# Nanobody substitutions against a Streptomyces DUF317 protein

The target was a DUF317 domain-containing protein from Streptomyces.

Target sequence: MTNDKPVNPRLNEDLRFEKKAGGPPRYNSSTDGPVQYLTVADAAGEVIGYAWANDADDAAGWLIRKAGGPAAFNEGFLWATWLHKAKARDIAPSAALAEMIRDSTAGGDSRVVPGSLTEAPNVEVVRSLASAS

Starting nanobody: QVQLVETGGGLVQPGGSLRLSCTASGYPINEYAMNWVRQAPGKGLEWLSGILPYTDEAYYVDSVKGRFTISRDNAKNTLYLQMNSLQPDDTAVYFCARGADKDGLSGFIDYWGQGTQVTVSS

Predicted structure:
Amino acid sequence: MTNDKPVNPRLNEDLRFEKKAGGPPRYNSSTDGPVQYLTVADAAGEVIGYAWANDADDAAGWLIRKAGGPAAFNEGFLWATWLHKAKARDIAPSAALAEMIRDSTAGGDSRVVPGSLTEAPNVEVVRSLASAS
Amino acid sequence: QVQLVETGGGLVQPGGSLRLSCTASGYPINEYAMNWVRQAPGKGLEWLSGILPYTDEAYYVDSVKGRFTISRDNAKNTLYLQMNSLQPDDTAVYFCARGADKDGLSGFIDYWGQGTQVTVSS
């Protein structure tokens, strides 16, 4: 017997969304307040992006490090999908970051950098890190 | 109102080629990251390729790199996926998807098309 429903290692089958206007569930994509954020890197230590969160605004997001090139964009889709799945479970933004730290992977080659959770006065600080070469 | 409509799917033999099109309405297609995502029967969604706003900079999952090419024609407001060397494992519904941010850095998706079926079989 062949099961034609194998789990896609990049996507969780439990979150196979019905297509609808507005796309899959997501946190608010902006906040004026301070954020927590963490850093994610590939096996070679190259930073590929950052996850950030603000509970007061129910905001969280992923920021792809542009200088990380094609690998950062591919991994960034996995981490953004991870956050879609977290919001589908309606967990708080800071709790989503805590789960990222515990699980350390979105199913690809990148991992949360241990000890990288820190704070910034606003998301634009993190966006500047992501845009920097 | 944002709409994305995929066309160009069909039945093709292994080793064959197809070109998918995604016509966008309601916004200029070069202002957002655009992506191709597929869903094989009984599987979850798989991101394949994306193209950044305002540039030709494009990215691919390893399994399609070298075989698939994403591009867009801003005058026609249309995104393309050229698929070469198709294999049975490429059988899926293919969706175009708009990235949620205009700078292209977030990876979140806010709009999807209805999808077009690609079937690769002998």

All structures and binding effects were computed rather than measured, with each design judged by a model's score for its interface.

## CDR2 and the middle of CDR3

Trial 1 made Tyr59Leu in CDR2, where the tyrosine lay against target Gly69, Pro70 and Phe73. By the score, it was inferior to the starting design, which served as the reference. No reliable pose emerged, but in this background the aromatic ring may have helped seat the binder.

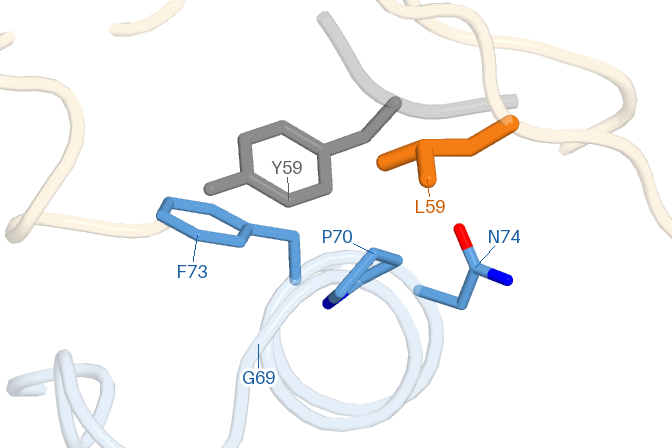
Tyr59Leu near target Pro70 and Phe73, with the old side chain gray, the new one orange and target residues blue. Only one of the repeated predictions is pictured each time, with dashes for its possible hydrogen bonds; only those that persist from model to model count as bonds in the text.

Trial 2 paired Asp103Gly with Leu105Ile in CDR3. The aspartate had formed a salt bridge with target Arg127, and the leucine a backbone hydrogen bond with target Ile64. The pair scored as inferior and could not be placed confidently. Either the lost charge or branching beside a bonded backbone could have been responsible.

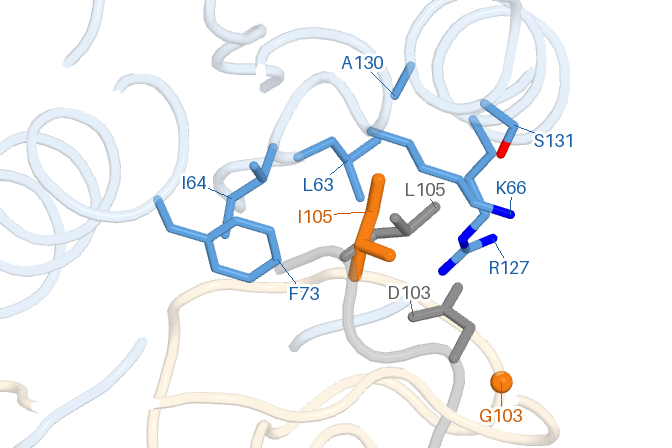
Asp103Gly and Leu105Ile near target Ile64, Lys66 and Arg127.

Trial 3 tested Leu52Asp, at a CDR2 residue resting on target Phe73. The score rated it inferior. Its pose was uncertain, though a carboxylate would plausibly suit that aromatic surface less than leucine did.

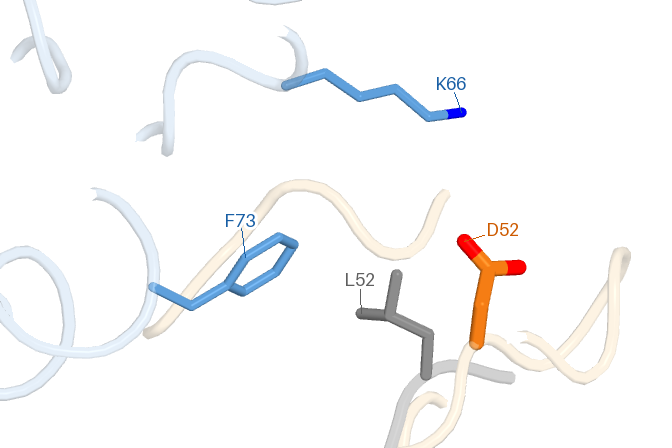
Leu52Asp beside target Lys66 and Phe73.

## The Trp62 strand and its surroundings

Trial 4 combined Gly107Ala and Phe108Glu in CDR3. The glycine had grazed target Ile64, Phe77 and Ala80, while the phenylalanine contacted target Arg26, Gly61, Ala80, Leu83 and His84. This design was superior by the score and became the reference.

Binder Ala107 made a backbone-to-backbone hydrogen bond with target Trp62 and nestled against Trp62, Ile64 and Gly76. Binder Glu108 touched target Gly61 and also bonded to the Trp62 backbone. Elsewhere, binder Asp101 gained a salt bridge to target Arg127, while binder Asp110 lost its backbone bond to target Gly23. An exposed strand edge offers unpaired hydrogen-bonding groups, and satisfying them probably outweighed the lost aromatic packing, although neither substitution was tested alone.

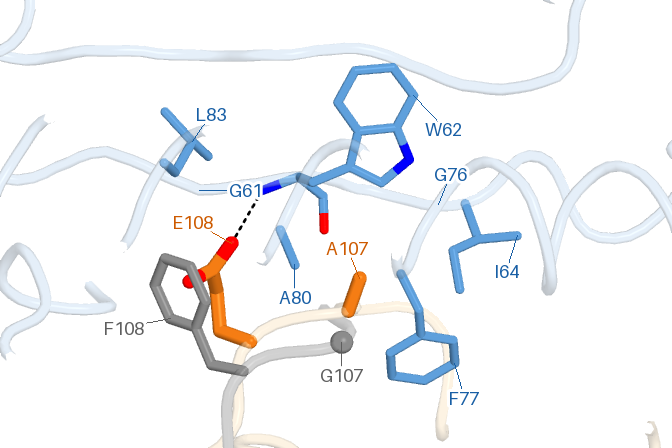
Gly107Ala and Phe108Glu near target Gly61, Trp62, Ile64 and Gly76.

Trial 5 brought together Pro53Gly, Tyr54Asp and Tyr59Leu in CDR2 with Ala100Leu in CDR3. The first two sites had no steady target contact, Tyr59 lay on target Pro70 and Phe73, and Ala100 brushed target Ser29. The combination proved superior by the score, and all four were carried forward.

Binder Leu59 kept both partners, Leu100 made only glancing contacts, and positions 53 and 54 stayed uninvolved. The pose shifted, adding a hydrogen bond from binder Ser106 to target Arg127 and packing between binder Trp112 and target Phe77. That repositioning may explain the gain. Tyr59Leu had been unfavorable alone, so its cost either depended on context or was outweighed here.

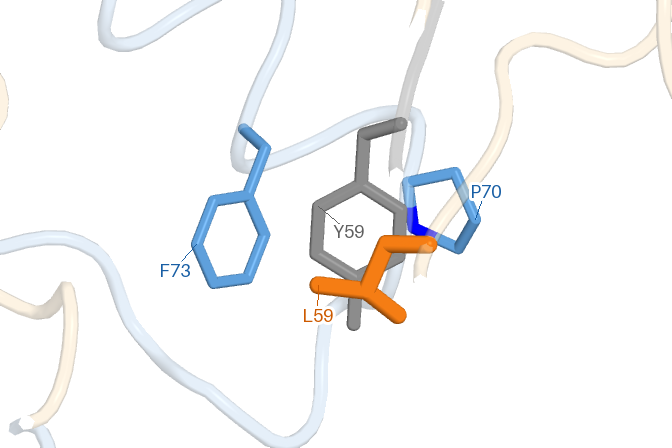
Tyr59Leu beside target Pro70 and Phe73.

Trial 6 introduced Leu59Ala in CDR2 and Asp101Glu, Leu105Val and Tyr111Phe in CDR3. On the target, the old residues had respectively covered Pro70 and Phe73, paired with Arg127, bonded to Ile64 while touching Lys66 and Ser131, and skimmed Gly22. The result was far inferior by the score.

That salt bridge and backbone bond survived, but the pose moved. Binder Leu45 and Trp112 left target Phe77, and binder Asp103 lost its own bridge to target Arg127. Shortening two leucines may have loosened the fit, though no single substitution can be blamed.

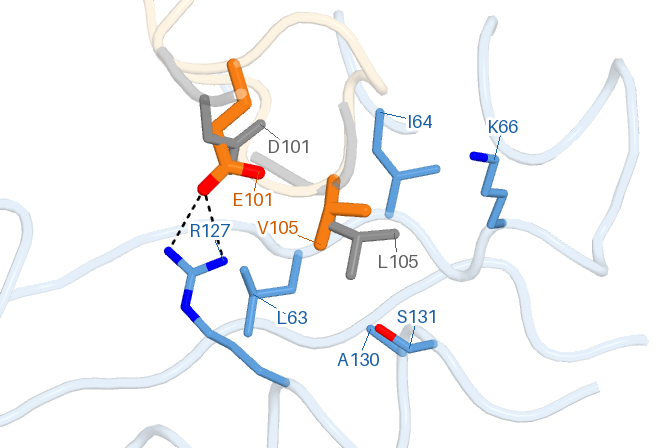
Leu105Val and Asp101Glu near target Leu63, Ile64 and Arg127.

## Between the strand and the Phe77 helix

Trial 7 made Ala107Arg, replacing the residue that bonded to target Trp62 and sat against Ile64 and Gly76. The score placed it far inferior to the reference. Arginine reached target Phe73, but the backbone bond disappeared, and the shifted pose broke the bridge between binder Asp101 and target Arg127. The site seemed too tight for a long, charged side chain.

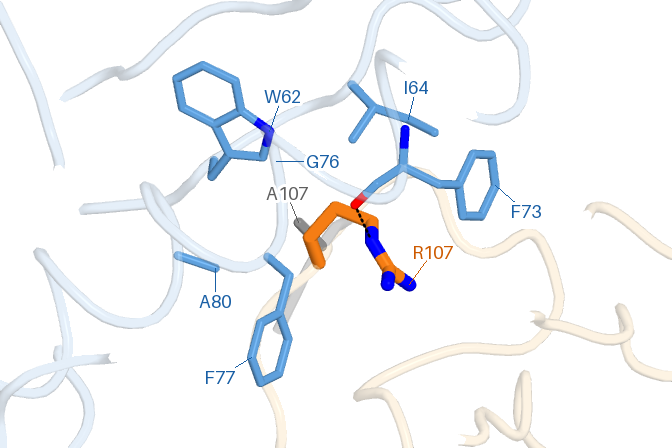
Ala107Arg among target Trp62, Ile64, Phe73 and Gly76.

Trial 8 changed the same alanine through Ala107Leu and added Ile109Ala, whose isoleucine had leaned on target Phe77. This pair also scored as far inferior. Binder Leu107 touched more of the helix but lacked the bond to target Trp62, and binder Ala109 only grazed target Arg26. Extra hydrophobic contact apparently could not make up for those losses.

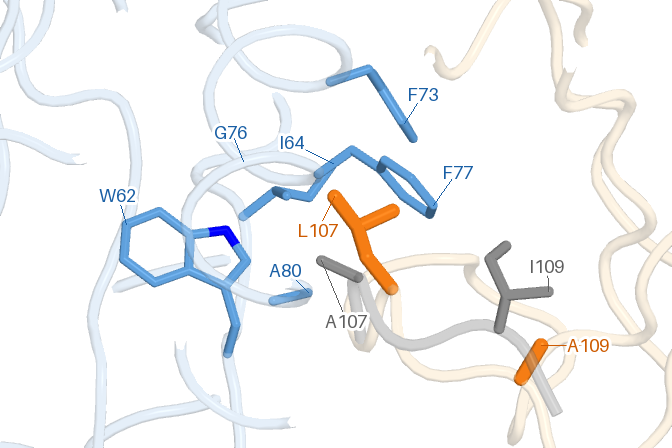
Ala107Leu and Ile109Ala near target Trp62, Gly76 and Phe77.

Trial 9 revisited those strand and helix contacts with Ala107Trp and Ile109Thr. It was far inferior by the score, with no dependable pose. Crowding by the indole would fit the arginine and leucine results, although threonine may have contributed.

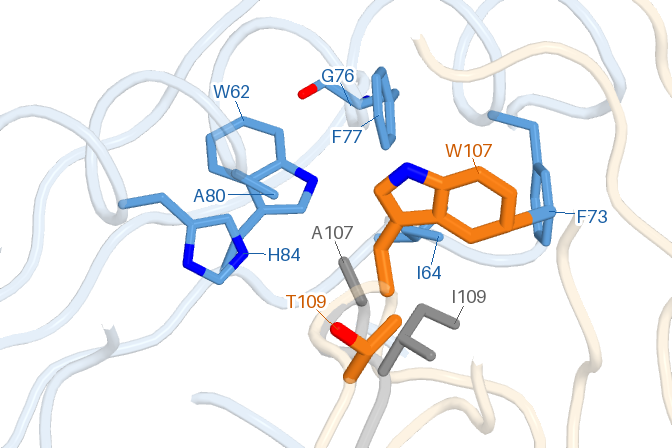
Ala107Trp and Ile109Thr near target Trp62, Ile64 and Phe77.

## CDR3 around Ile64, His84 and Arg127

Trial 10 tested Leu105Phe, where leucine bonded to the backbone of target Ile64 and contacted Lys66 and Ser131. By the score, the variant was far inferior. It could not be positioned reliably, but the rigid ring may have fitted poorly where leucine's shape was accommodated.

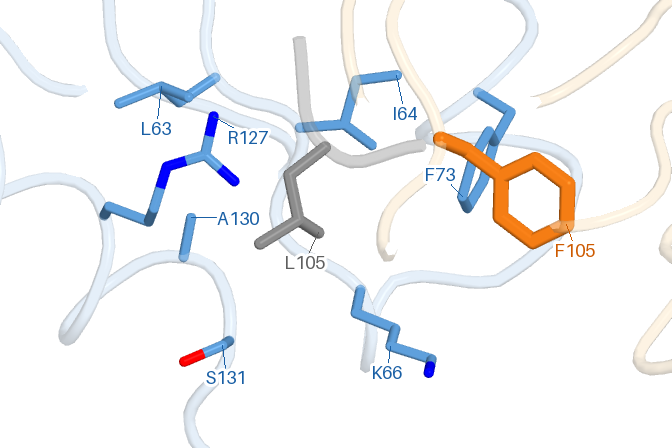
Leu105Phe laid onto the reference pose, near target Ile64, Lys66 and Ser131.

Trial 11 combined Leu52Ile, Asp101Tyr, Glu108Arg and Tyr111Phe. The leucine and tyrosine had only brushed target Lys66 and Gly22, respectively, whereas the aspartate paired with target Arg127 and the glutamate bonded to target Trp62. The set came out far inferior by the score and gave no trustworthy pose. Removing both interacting carboxylates was a plausible cause.

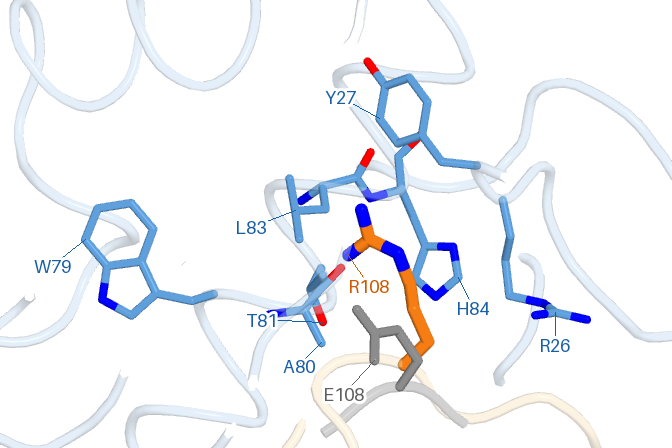
Glu108Arg laid onto the reference pose, near target Arg26, Ala80 and His84.

Trial 12 made Gly99His at a CDR3 position without steady target contact. It was superior by the score and became the reference. The histidine itself only skimmed target Ile64, but the pose shifted. Binder Leu100 now rested on target Arg26, while target His84 gained packing from binder Glu108 and a hydrogen bond from the backbone of binder Ile109. The benefit was probably indirect, perhaps because replacing a flexible glycine changed the loop's preferred shape.

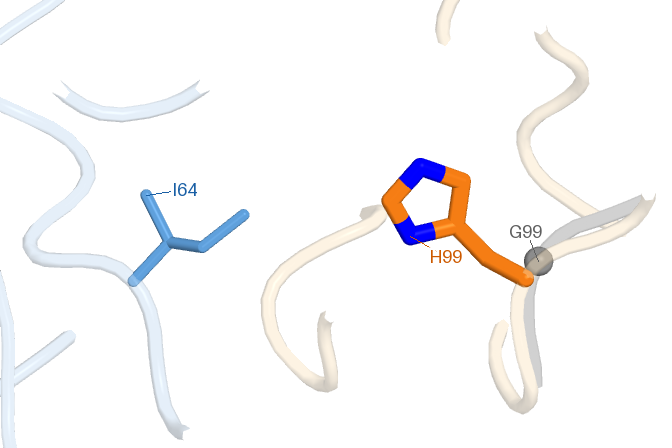
Gly99His beside target Ile64.

Trial 13 introduced Leu59Val, His99Phe, Asp101Trp and Ser106Phe. The leucine had covered target Pro70 and Phe73, the histidine grazed target Ile64, and the other two held target Arg127. The score judged this design far inferior. No confident placement was found, but swapping both polar partners of that arginine for bulky aromatics was likely costly.

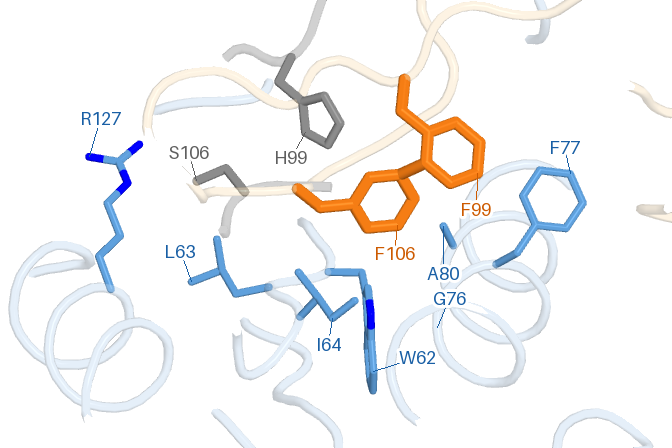
Ser106Phe and His99Phe near target Trp62, Ile64 and Arg127.

Trial 14 tested Glu108Thr alone. The glutamate had lain against target Gly61, Trp62 and His84 and bonded to the Trp62 backbone. Threonine was far inferior by the score. It made only light contacts, and binder Leu100, Ser106 and Ile109 lost their links to target Arg26, Arg127 and His84, respectively. It was probably too short to reach the strand and support the surrounding loop.

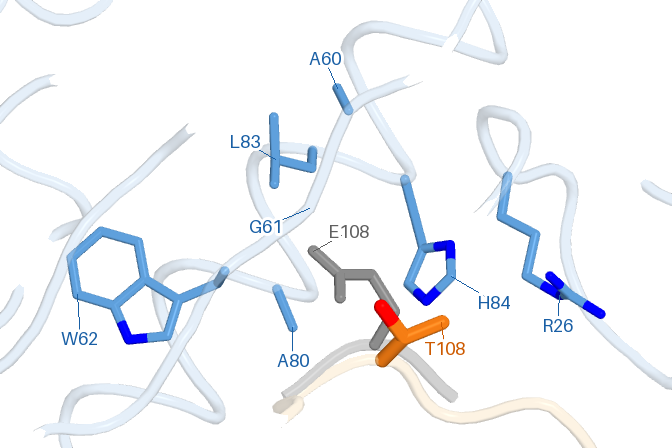
Glu108Thr near target Gly61, Trp62 and His84.

Trial 15 grouped Leu100Tyr, Gly104Ile, Glu108Thr and Asp110His. On the target, the old residues had respectively touched Arg26, brushed Ile64 and Phe73, bonded to Trp62, and paired with the Gly23 backbone. This variant scored as far inferior, and its pose was unresolved. Glu108Thr might have sufficed for that, so little could be learned about the others.

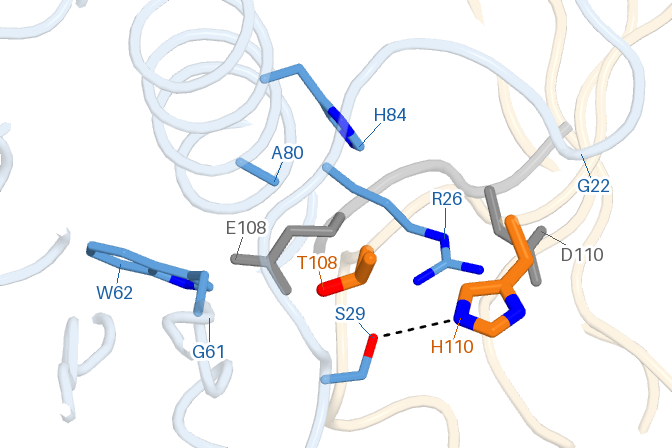
Glu108Thr and Asp110His near target Gly22, Arg26, Trp62 and His84.

Trial 16 made Asp103Pro, where the aspartate by then had only marginal contact with target Arg127. The substitution was far inferior by the score. Proline made no steady contact, and the pose moved, separating binder Leu45, Leu100 and Ser106 from target Phe77, Arg26 and Arg127, respectively. Its constrained backbone may have distorted CDR3.

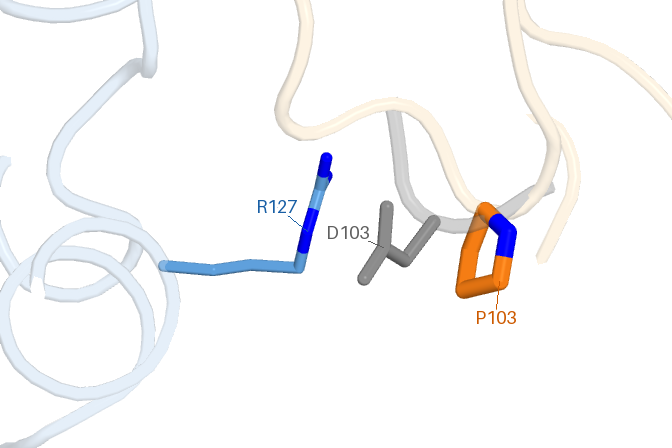
Asp103Pro beside target Arg127.

## The whole interface

The best design came from trial 12 and was far superior to the start by the score, with a confidently predicted interface. It carried Pro53Gly, Tyr54Asp, Tyr59Leu, Gly99His, Ala100Leu, Gly107Ala and Phe108Glu.

Final nanobody: QVQLVETGGGLVQPGGSLRLSCTASGYPINEYAMNWVRQAPGKGLEWLSGILGDTDEALYVDSVKGRFTISRDNAKNTLYLQMNSLQPDDTAVYFCARHLDKDGLSAEIDYWGQGTQVTVSS

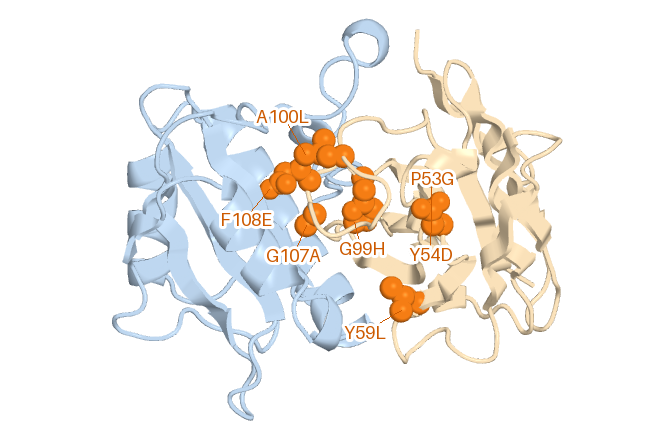
The final complex, with the target pale blue, the binder pale orange and side chains that differ from the start as orange spheres.

The predictions favored a CDR3 hydrogen-bonded to the target strand at Trp62 and Ile64, with leucine at binder position 105, a small alanine at 107 and a long, acidic glutamate at 108. They also favored polar partners for target Arg127, supplied by binder Asp101 and Ser106, and histidine over glycine at 99. Hydrophobic residues covered target Phe73 and Phe77: Val37, Leu45, Trp47 and Trp112 from the binder's framework, which was never varied, and Leu52 and Leu59 from CDR2.

On the same predicted evidence, the binder changes to avoid were bulk at 107, phenylalanine at 105, threonine at 108, proline at 103 and aspartate at 52. Aromatics at 101 and 106 also looked unfavorable, though they were tested only alongside other substitutions.